# An antibody Fv against competence protein ComFB

A surface that mixes charged and nonpolar side chains poses a chemical problem: a binder must cover the nonpolar patches while accommodating charges that are costly to remove from water. The site examined here, on competence protein ComFB from a Clostridiaceae bacterium, was such a surface, with aspartates, glutamates and lysines among leucines, alanines and methionines. None of these binders was made or assayed, and all structures and binding effects were computed.

Target sequence: MANENMLPDQDVTYLNVMQALVEDKAGKYIQMAGVCPCPRCRIDVVALTLSKMPSKYVVVQKADAVPMLSVYENRYGTALVSSLLAACEQVKAHPRHASGGDEKPRGVAFVR

Starting Fv: VH: EVQLVESGAEVKKPGSSVKVSCKASGGTFNDHAFSWVRQAPGQGLEWMGGILPIDGRTNYAQKFQGRVTITADRSTSTVYMELSGLRSEDTAVYYCARGLTKRSYGYADLWGRGTLVTVSS VL: QSVLTQPPSASGTPGQRVTISCSGSSSNIKYLDVYWYQQLPGTAPKLLIYRDNKRPSGVPDRFSGSKSGTSASLAISGLRSEDEADYYCATADIIHNTAVFGGGTKLTVL

Here is the predicted structure of the unmutated complex.
Amino acid sequence: MANENMLPDQDVTYLNVMQALVEDKAGKYIQMAGVCPCPRCRIDVVALTLSKMPSKYVVVQKADAVPMLSVYENRYGTALVSSLLAACEQVKAHPRHASGGDEKPRGVAFVR
Amino acid sequence: EVQLVESGAEVKKPGSSVKVSCKASGGTFNDHAFSWVRQAPGQGLEWMGGILPIDGRTNYAQKFQGRVTITADRSTSTVYMELSGLRSEDTAVYYCARGLTKRSYGYADLWGRGTLVTVSS
Amino acid sequence: QSVLTQPPSASGTPGQRVTISCSGSSSNIKYLDVYWYQQLPGTAPKLLIYRDNKRPSGVPDRFSGSKSGTSASLAISGLRSEDEADYYCATADIIHNTAVFGGGTKLTVL
Repeated sequence: MANENMLPDQDVTYLNVMQALVEDKAGKYIQMAGVCPCPRCRIDVVALTLSKMPSKYVVVQKADAVPMLSVYENRYGTALVSSLLAACEQVKAHPRHASGGDEKPRGVAFVR
Repeated sequence: EVQLVESGAEVKKPGSSVKVSCKASGGTFNDHAFSWVRQAPGQGLEWMGGILPIDGRTNYAQKFQGRVTITADRSTSTVYMELSGLRSEDTAVYYCARGLTKRSYGYADLWGRGTLVTVSS
Repeated sequence: QSVLTQPPSASGTPGQRVTISCSGSSSNIKYLDVYWYQQLPGTAPKLLIYRDNKRPSGVPDRFSGSKSGTSASLAISGLRSEDEADYYCATADIIHNTAVFGGGTKLTVL
């Protein structure tokens, strides 16, 4: 039974393809590099990586978002892997997760 | 009356291929995207791929890339799905589904009854 | 493993309100439309909710959908025995090449 009132029209949004790629790949590299799998370390890896990658915003249909992600993986793949590995090494060497209680200040933000 | 009529059940040997058809009747074939979704016994729904009959563009789930081919024959209003290199885990009911628009693979308002494909030695 | 995570089961008694969750990510639920399907035993799926919270004709208003962040929820109020079915969330997804389904939730009405 077709319902004409359900048809999506120009219902669009924008999103950052690079953020989606980094969030998708981070778990693999966290595991491979031996980084703590806790939520804080994961967020730190993602933030560091995104700070080194270009943003790529695209407009997509909310019902059918087919932005050809493989094109972006091909274009940025080497830079993406390099940035993820570098972020993993930095977080592994200087984790910011809590260890029982927060006895140290937590003001050091990852930058570039 | 708009319907999707799928081809009949099939029994296949490992390593072979199967081609399932889905005839759309009573509607405007070129105005809709079509998808294939399978369901192994006791398991959930799994999207395999889709086609836009108006221009023949296809999109396949990564898991099936290289094994699945989806085609459309606009003259008969029929969509086909061919899955090659069959294994026992490909035993499933295969549904065709029609999207509301020619761009919307992600949701479907009309489903076929499903075609059982059994892969056994 | 499903890209969209649902509890494998849910239950309730007639008249109760039951919710079924669907957890996703920024590649799907956060920015893209969520759909819900009902699959009664032995039948093909049926569209229940589209565009996060809209009902097709013929779907009672005791079925409702909502979304917050990367999570979506299907709510069924006034639960009836005929609501016993499997429920699936679905979205487009920019990483997994168009469409994904949740793993499904088997709803039992006690």

HC and LC denote the binder's heavy and light variable domains, each numbered sequentially rather than by an antibody convention. Each trial was built on and compared with the baseline, the best design up to that point.

## LC CDR1 and HC CDR2

In trial 1, LC p.Leu32Trp probably left the binder holding the target less tightly. The leucine had rested against target Lys62, whereas the tryptophan variant could not be placed reliably on the target. An indole may have been too bulky beside LC Asp33, which formed a backbone hydrogen bond with that same lysine. Leucine was retained.

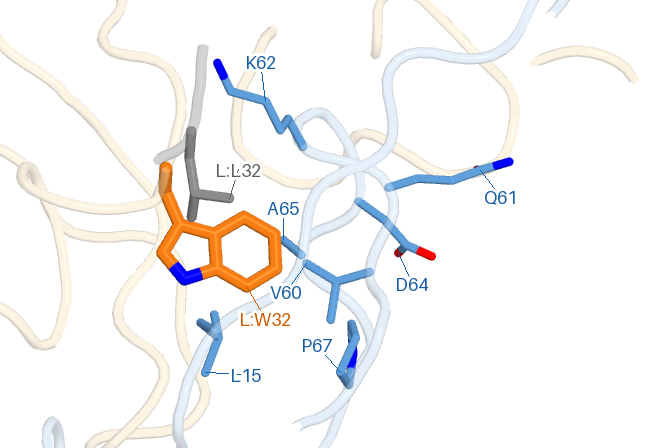
LC p.Leu32Trp near target Leu15, Gln61, Lys62 and Ala65, with the old side chain gray, the new one orange and target residues blue. Throughout, dashed lines are the polar contacts of just the one model drawn; the discussion ignores those that don't recur across predictions.

Trial 2 examined HC p.Ile54Ser, and the predicted result was a gain in binding over the baseline. Neither residue at this CDR2 position touched the target consistently, and HC Thr101 lost its packing against target Pro8. The contacts therefore did not explain the gain. The serine was carried forward.

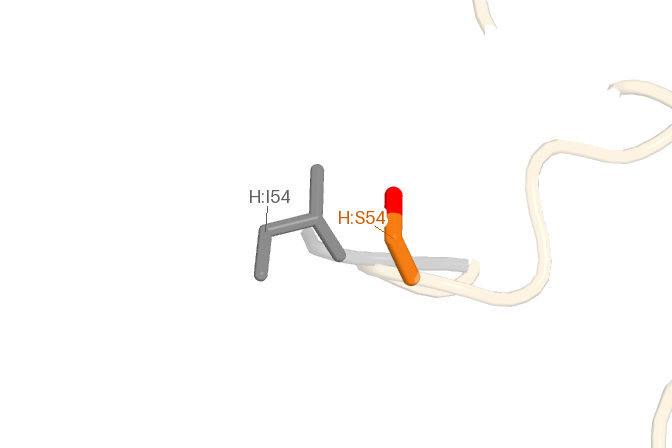
HC p.Ile54Ser, with no target residue near enough to be drawn.

## The CDR3 loops and LC framework

In trial 3, LC p.Tyr50Ile + p.Ala92Arg + p.Asp93His + p.His96Arg made the modelled interaction much stronger than that of the baseline. In CDR3, LC Ala92 and Asp93 had only grazed the target. The new LC Arg92 hydrogen-bonded to the backbone of target Lys62 and lay against target Ala65, while LC His93 hydrogen-bonded to target Asp24. LC Arg96 formed a salt bridge with that aspartate, replacing the histidine's hydrogen bond. Framework position 50 had no stable contact in either model.

The binder also shifted, with LC Ser27 reaching target Asp24 and LC Lys30 pairing with target Glu23, although LC Asp33 lost its backbone bond. Removing a carboxylate and adding cations plausibly suited this acidic helix, but no single substitution could be credited. All four entered the baseline.

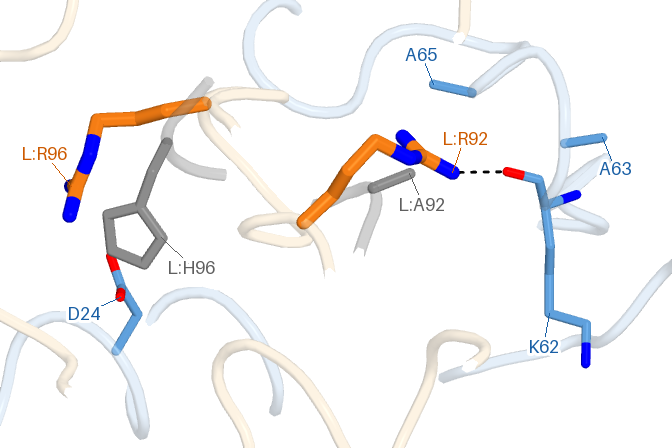
LC p.Ala92Arg and p.His96Arg with target Asp24, Lys62, Ala63 and Ala65.

In trial 4, HC p.Arg103Glu greatly weakened predicted binding. The CDR3 arginine had packed against target Asp64 and Val66. Glutamate instead placed a negative charge close to Asp64, and LC Ile95 lost contact with target Ala20. Repulsion between the carboxylates was the likely cause, and the substitution was dropped.

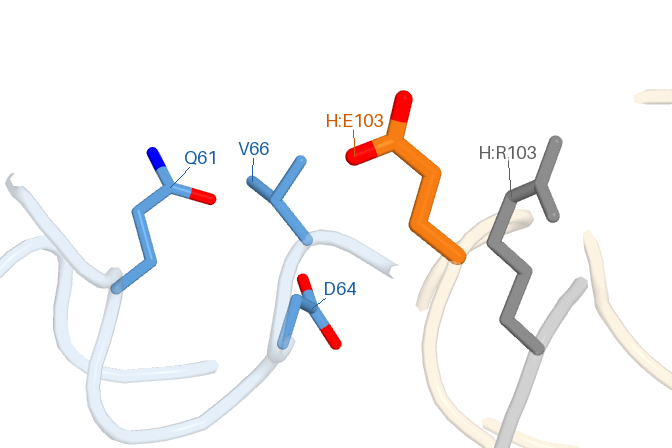
HC p.Arg103Glu with target Gln61, Asp64 and Val66.

In trial 5, LC p.Ala99Val probably left the binder holding the target about as tightly as before. Neither side chain made a lasting target contact. Elsewhere, HC Arg57 reached target Val66 and LC Tyr31 hydrogen-bonded to target Glu23, while LC Arg51 lost its bond to the backbone of target Asn5. The baseline was unchanged.

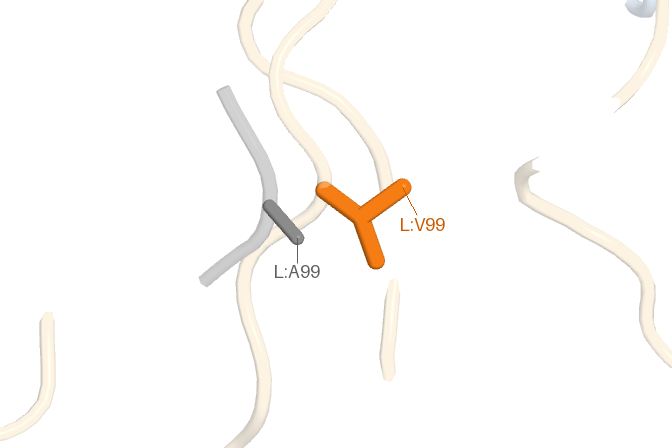
LC p.Ala99Val, with no target residue within drawing range.

## LC CDR1 and its neighboring loops

Trial 6 examined LC p.Leu32Lys + p.Ile95Thr, and the result was a large predicted loss of binding. LC Ile95 had nestled among target Ala20, Leu21, Leu69 and Glu73, and LC Leu32 against target Lys62. The variant gave no dependable binding geometry. Threonine would offer less hydrocarbon to a largely nonpolar patch, and lysine could repel Lys62, but the two effects were not separable. Neither substitution was kept.

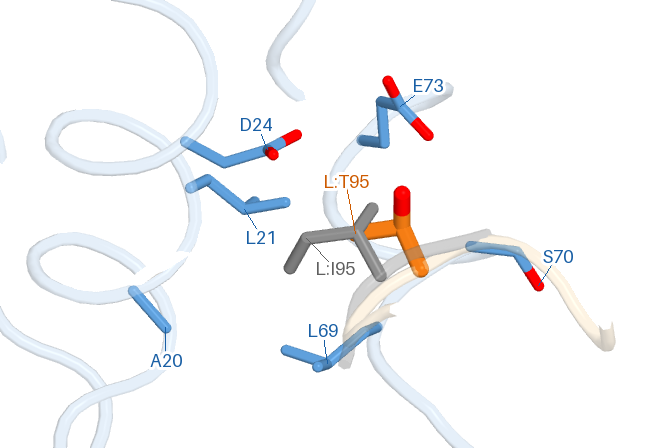
LC p.Ile95Thr with target Ala20, Leu21, Leu69 and Glu73.

In trial 7, LC p.Ser27Tyr + p.Leu32Thr + p.Ile94Leu + p.Ile95Leu made the predicted interaction much weaker. Besides altering positions 32 and 95, the set replaced a serine bonded to target Asp24 and an isoleucine lying against target Leu15 and Leu69. No credible complex emerged, and the set was discarded. Leucine preserves isoleucine's hydrophobicity but changes its branching, so shape may have mattered, although the substitutions at 27 and 32 could equally have been responsible.

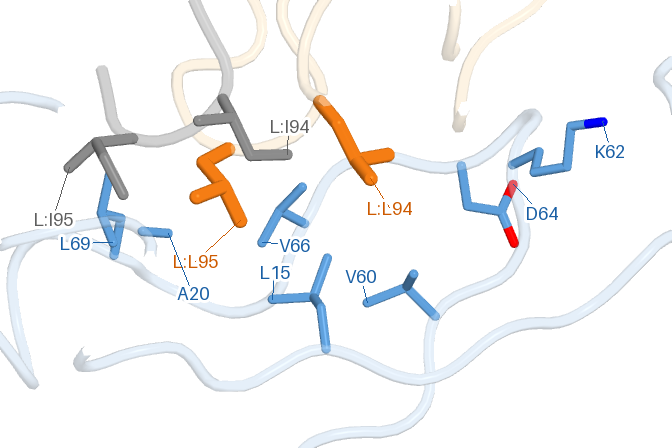
LC p.Ile95Leu and p.Ile94Leu with target Leu15, Ala20, Val66 and Leu69.

In trial 8, HC p.Arg103Tyr + LC p.Ser26His + LC p.Tyr31Gln + LC p.Arg51Tyr sharply weakened modelled binding. In the baseline, HC Arg103 had touched target Asp64 and Val66, LC Ser26 had hydrogen-bonded to target Glu23, and LC Tyr31 had covered target Leu15. LC Arg51 had engaged target Met6 and the backbone of Asn5. The variant's position on the target was uncertain, so the loss could not be traced to any one of these dispersed contacts. The baseline stood.

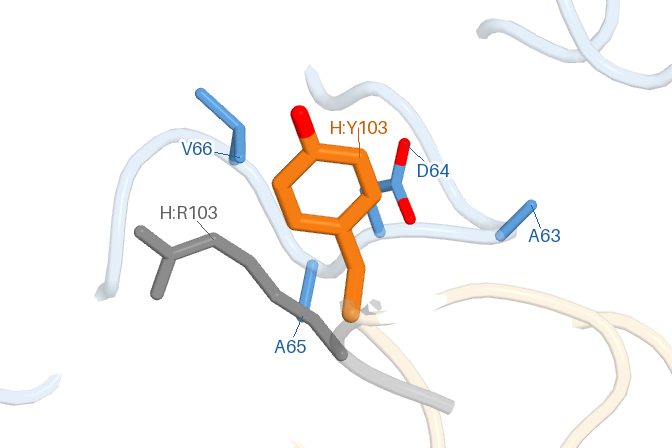
HC p.Arg103Tyr, superimposed on the earlier design's pose, with target Ala63, Asp64, Ala65 and Val66.

In trial 9, HC p.Thr101Asn + LC p.Lys30Tyr + LC p.Leu32Asp + LC p.Ile95Asn probably left the binder holding the target far less tightly. HC Thr101 had lain against target Pro8, and LC Lys30 had formed a salt bridge with target Glu23. The set removed that cation and made both aliphatic contacts, LC 32 and 95, polar. Any of these changes might explain why the model found no reliable placement, and none was carried forward.

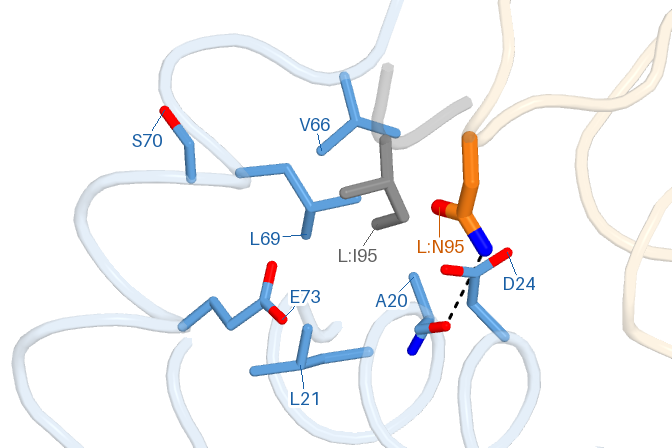
LC p.Ile95Asn with target Ala20, Leu21, Asp24 and Leu69.

## HC CDR3 and the surrounding loops

Trial 10 examined HC p.Asn30Ser + HC p.Arg57Lys + HC p.Thr101Arg + LC p.Ala99Val, and the result was a predicted gain in binding. HC 30, HC 57 and LC 99 lacked persistent target contacts before and after. Where threonine had touched target Pro8, HC Arg101 formed salt bridges with target Asp9 and Asp64, hydrogen-bonded to the backbone of Leu7, and packed against Leu7 and Ala63. HC Tyr107 also gained contact with target Leu7. A long cation was a plausible match for these acidic loops, but its contribution was not isolated. All four substitutions were adopted.

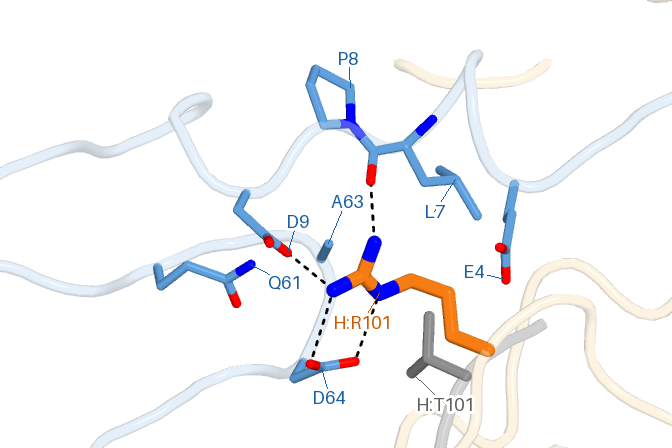
HC p.Thr101Arg with target Leu7, Pro8, Asp9, Ala63 and Asp64.

In trial 11, HC p.Asp109Trp + LC p.Ser26Lys + LC p.Arg55Ser + LC p.Ser57Val made the computed interaction much weaker. HC 109 lost contact with target Ala2, LC 57 lost its backbone hydrogen bond to target Met1, and LC 55 lost a marginal contact with target Met6. LC Lys26 only brushed target Glu23, against which serine had packed, so an opposite charge nearby did not ensure a salt bridge. HC Arg101 and Tyr107 also lost interactions with target Leu7. A looser hold on the target's N-terminal segment may have contributed, and the set was dropped.

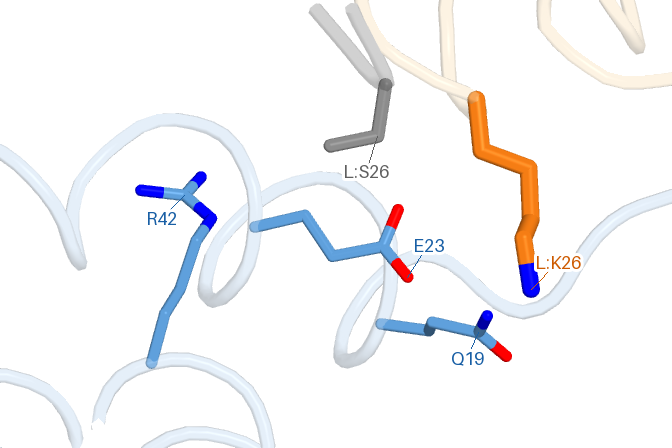
LC p.Ser26Lys with target Gln19, Glu23 and Arg42.

In trial 12, HC p.Leu100Asn greatly weakened predicted binding. The leucine had packed against target Ala2, Asn3 and Leu7, whereas asparagine held no consistent contact. The binder shifted, and HC Arg101 and Tyr107 both disengaged from target Leu7. This single substitution suggested that a nonpolar side chain here supported the neighboring contacts as well as its own. Leucine was retained.

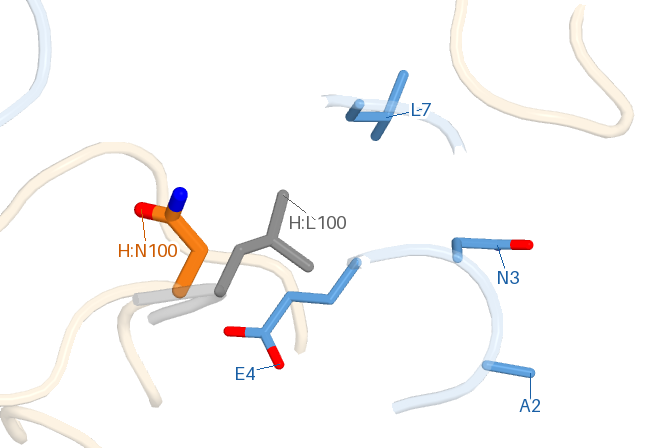
HC p.Leu100Asn with target Ala2, Asn3, Glu4 and Leu7.

In trial 13, HC p.Arg103Trp + LC p.Arg96Tyr probably left the binder holding the target more tightly. LC Arg96 had formed salt bridges with target Asp24 and Glu73 but also sat near the like charge of target Lys25. Tyrosine hydrogen-bonded to Lys25 and Glu73 and packed against Ser70 and Glu73. A neutral hydroxyl, able to donate and accept hydrogen bonds, may have suited this mixed charge better.

HC Trp103 made only glancing contact with target Asp64, against which arginine had packed. LC Arg92 now lay against that aspartate, and LC Asp33 regained its backbone bond to target Lys62. The pair was carried forward, with the individual contributions unresolved.

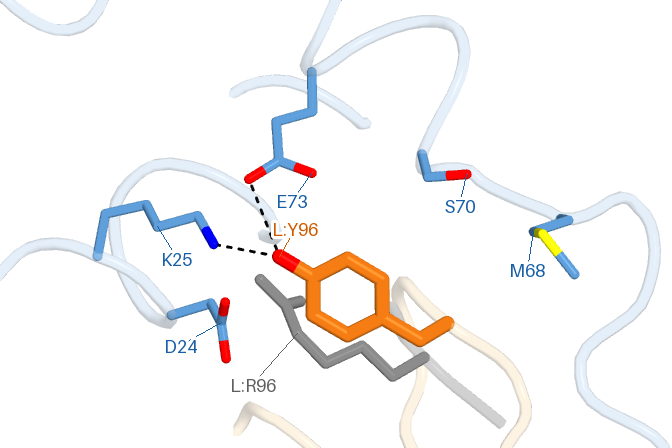
LC p.Arg96Tyr with target Asp24, Lys25, Ser70 and Glu73.

Trial 14 examined HC p.Arg101Thr + p.Trp103Ser, and the predicted result was approximate parity with the baseline. Threonine lost the arginine's salt bridges to target Asp9 and Asp64 and its hold on Leu7, while serine, like tryptophan, merely skimmed Asp64. The contacts did not account for this tolerance, which cautioned against crediting HC Arg101 for the gain in trial 10. The baseline was kept.

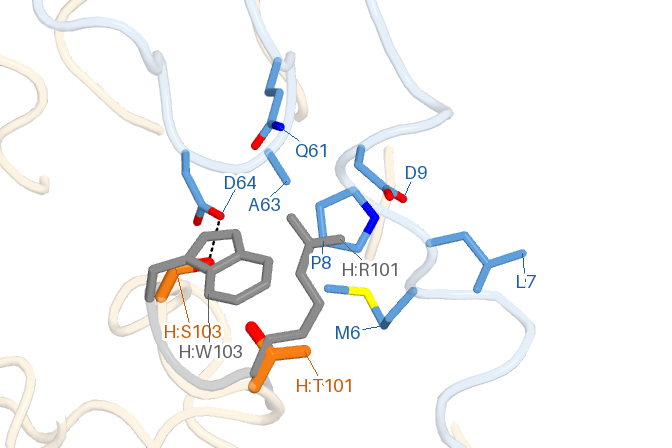
HC p.Arg101Thr and p.Trp103Ser with target Leu7, Pro8, Asp9 and Asp64.

## The assembled interface

The best design was that of trial 13, with a confidently modelled interface and predicted binding far stronger than that of the starting Fv.

Final Fv: VH: EVQLVESGAEVKKPGSSVKVSCKASGGTFSDHAFSWVRQAPGQGLEWMGGILPSDGKTNYAQKFQGRVTITADRSTSTVYMELSGLRSEDTAVYYCARGLRKWSYGYADLWGRGTLVTVSS VL: QSVLTQPPSASGTPGQRVTISCSGSSSNIKYLDVYWYQQLPGTAPKLLIIRDNKRPSGVPDRFSGSKSGTSASLAISGLRSEDEADYYCATRHIIYNTVVFGGGTKLTVL

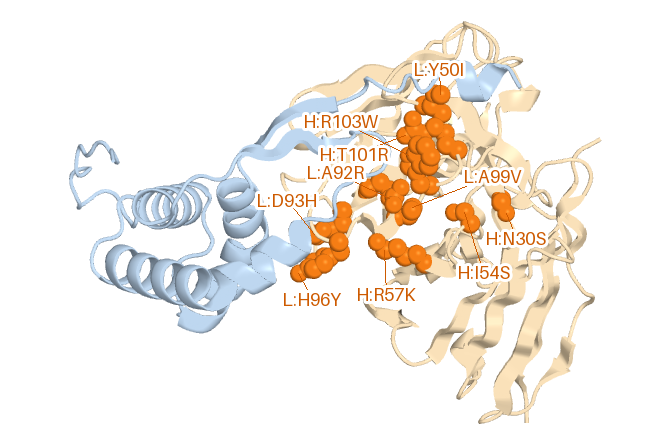
The whole final complex, with the target pale blue, the binder pale orange and side chains that differ from the start as orange spheres.

The predictions favored nonpolar side chains over the target's hydrophobic patches. The best-supported positions were HC Leu100, which joined HC Tyr107 against target Leu7, and LC Leu32, against target Lys62 and Ala65. LC Tyr31, Ile94 and Ile95 covered target Leu15, Ala20, Leu21 and Leu69, although none was varied alone.

Around the acidic residues, the favored designs carried hydrogen-bond donors and cations: LC Ser26 and Lys30 at target Glu23, LC Ser27 and His93 at Asp24, and LC Arg92 and HC Ser104 at Asp64. Where target Lys25 adjoined Glu73, the best design placed a neutral tyrosine at LC 96. Arginine appeared dispensable at HC 101 and 103.

The predictions argued against a carboxylate at HC 103, a small polar residue at HC 100 and a bulky aromatic at LC 32. Every variant that replaced LC Leu32 lost a reliable placement on the target, including all those that also replaced LC Ile95, so the models favored preserving both.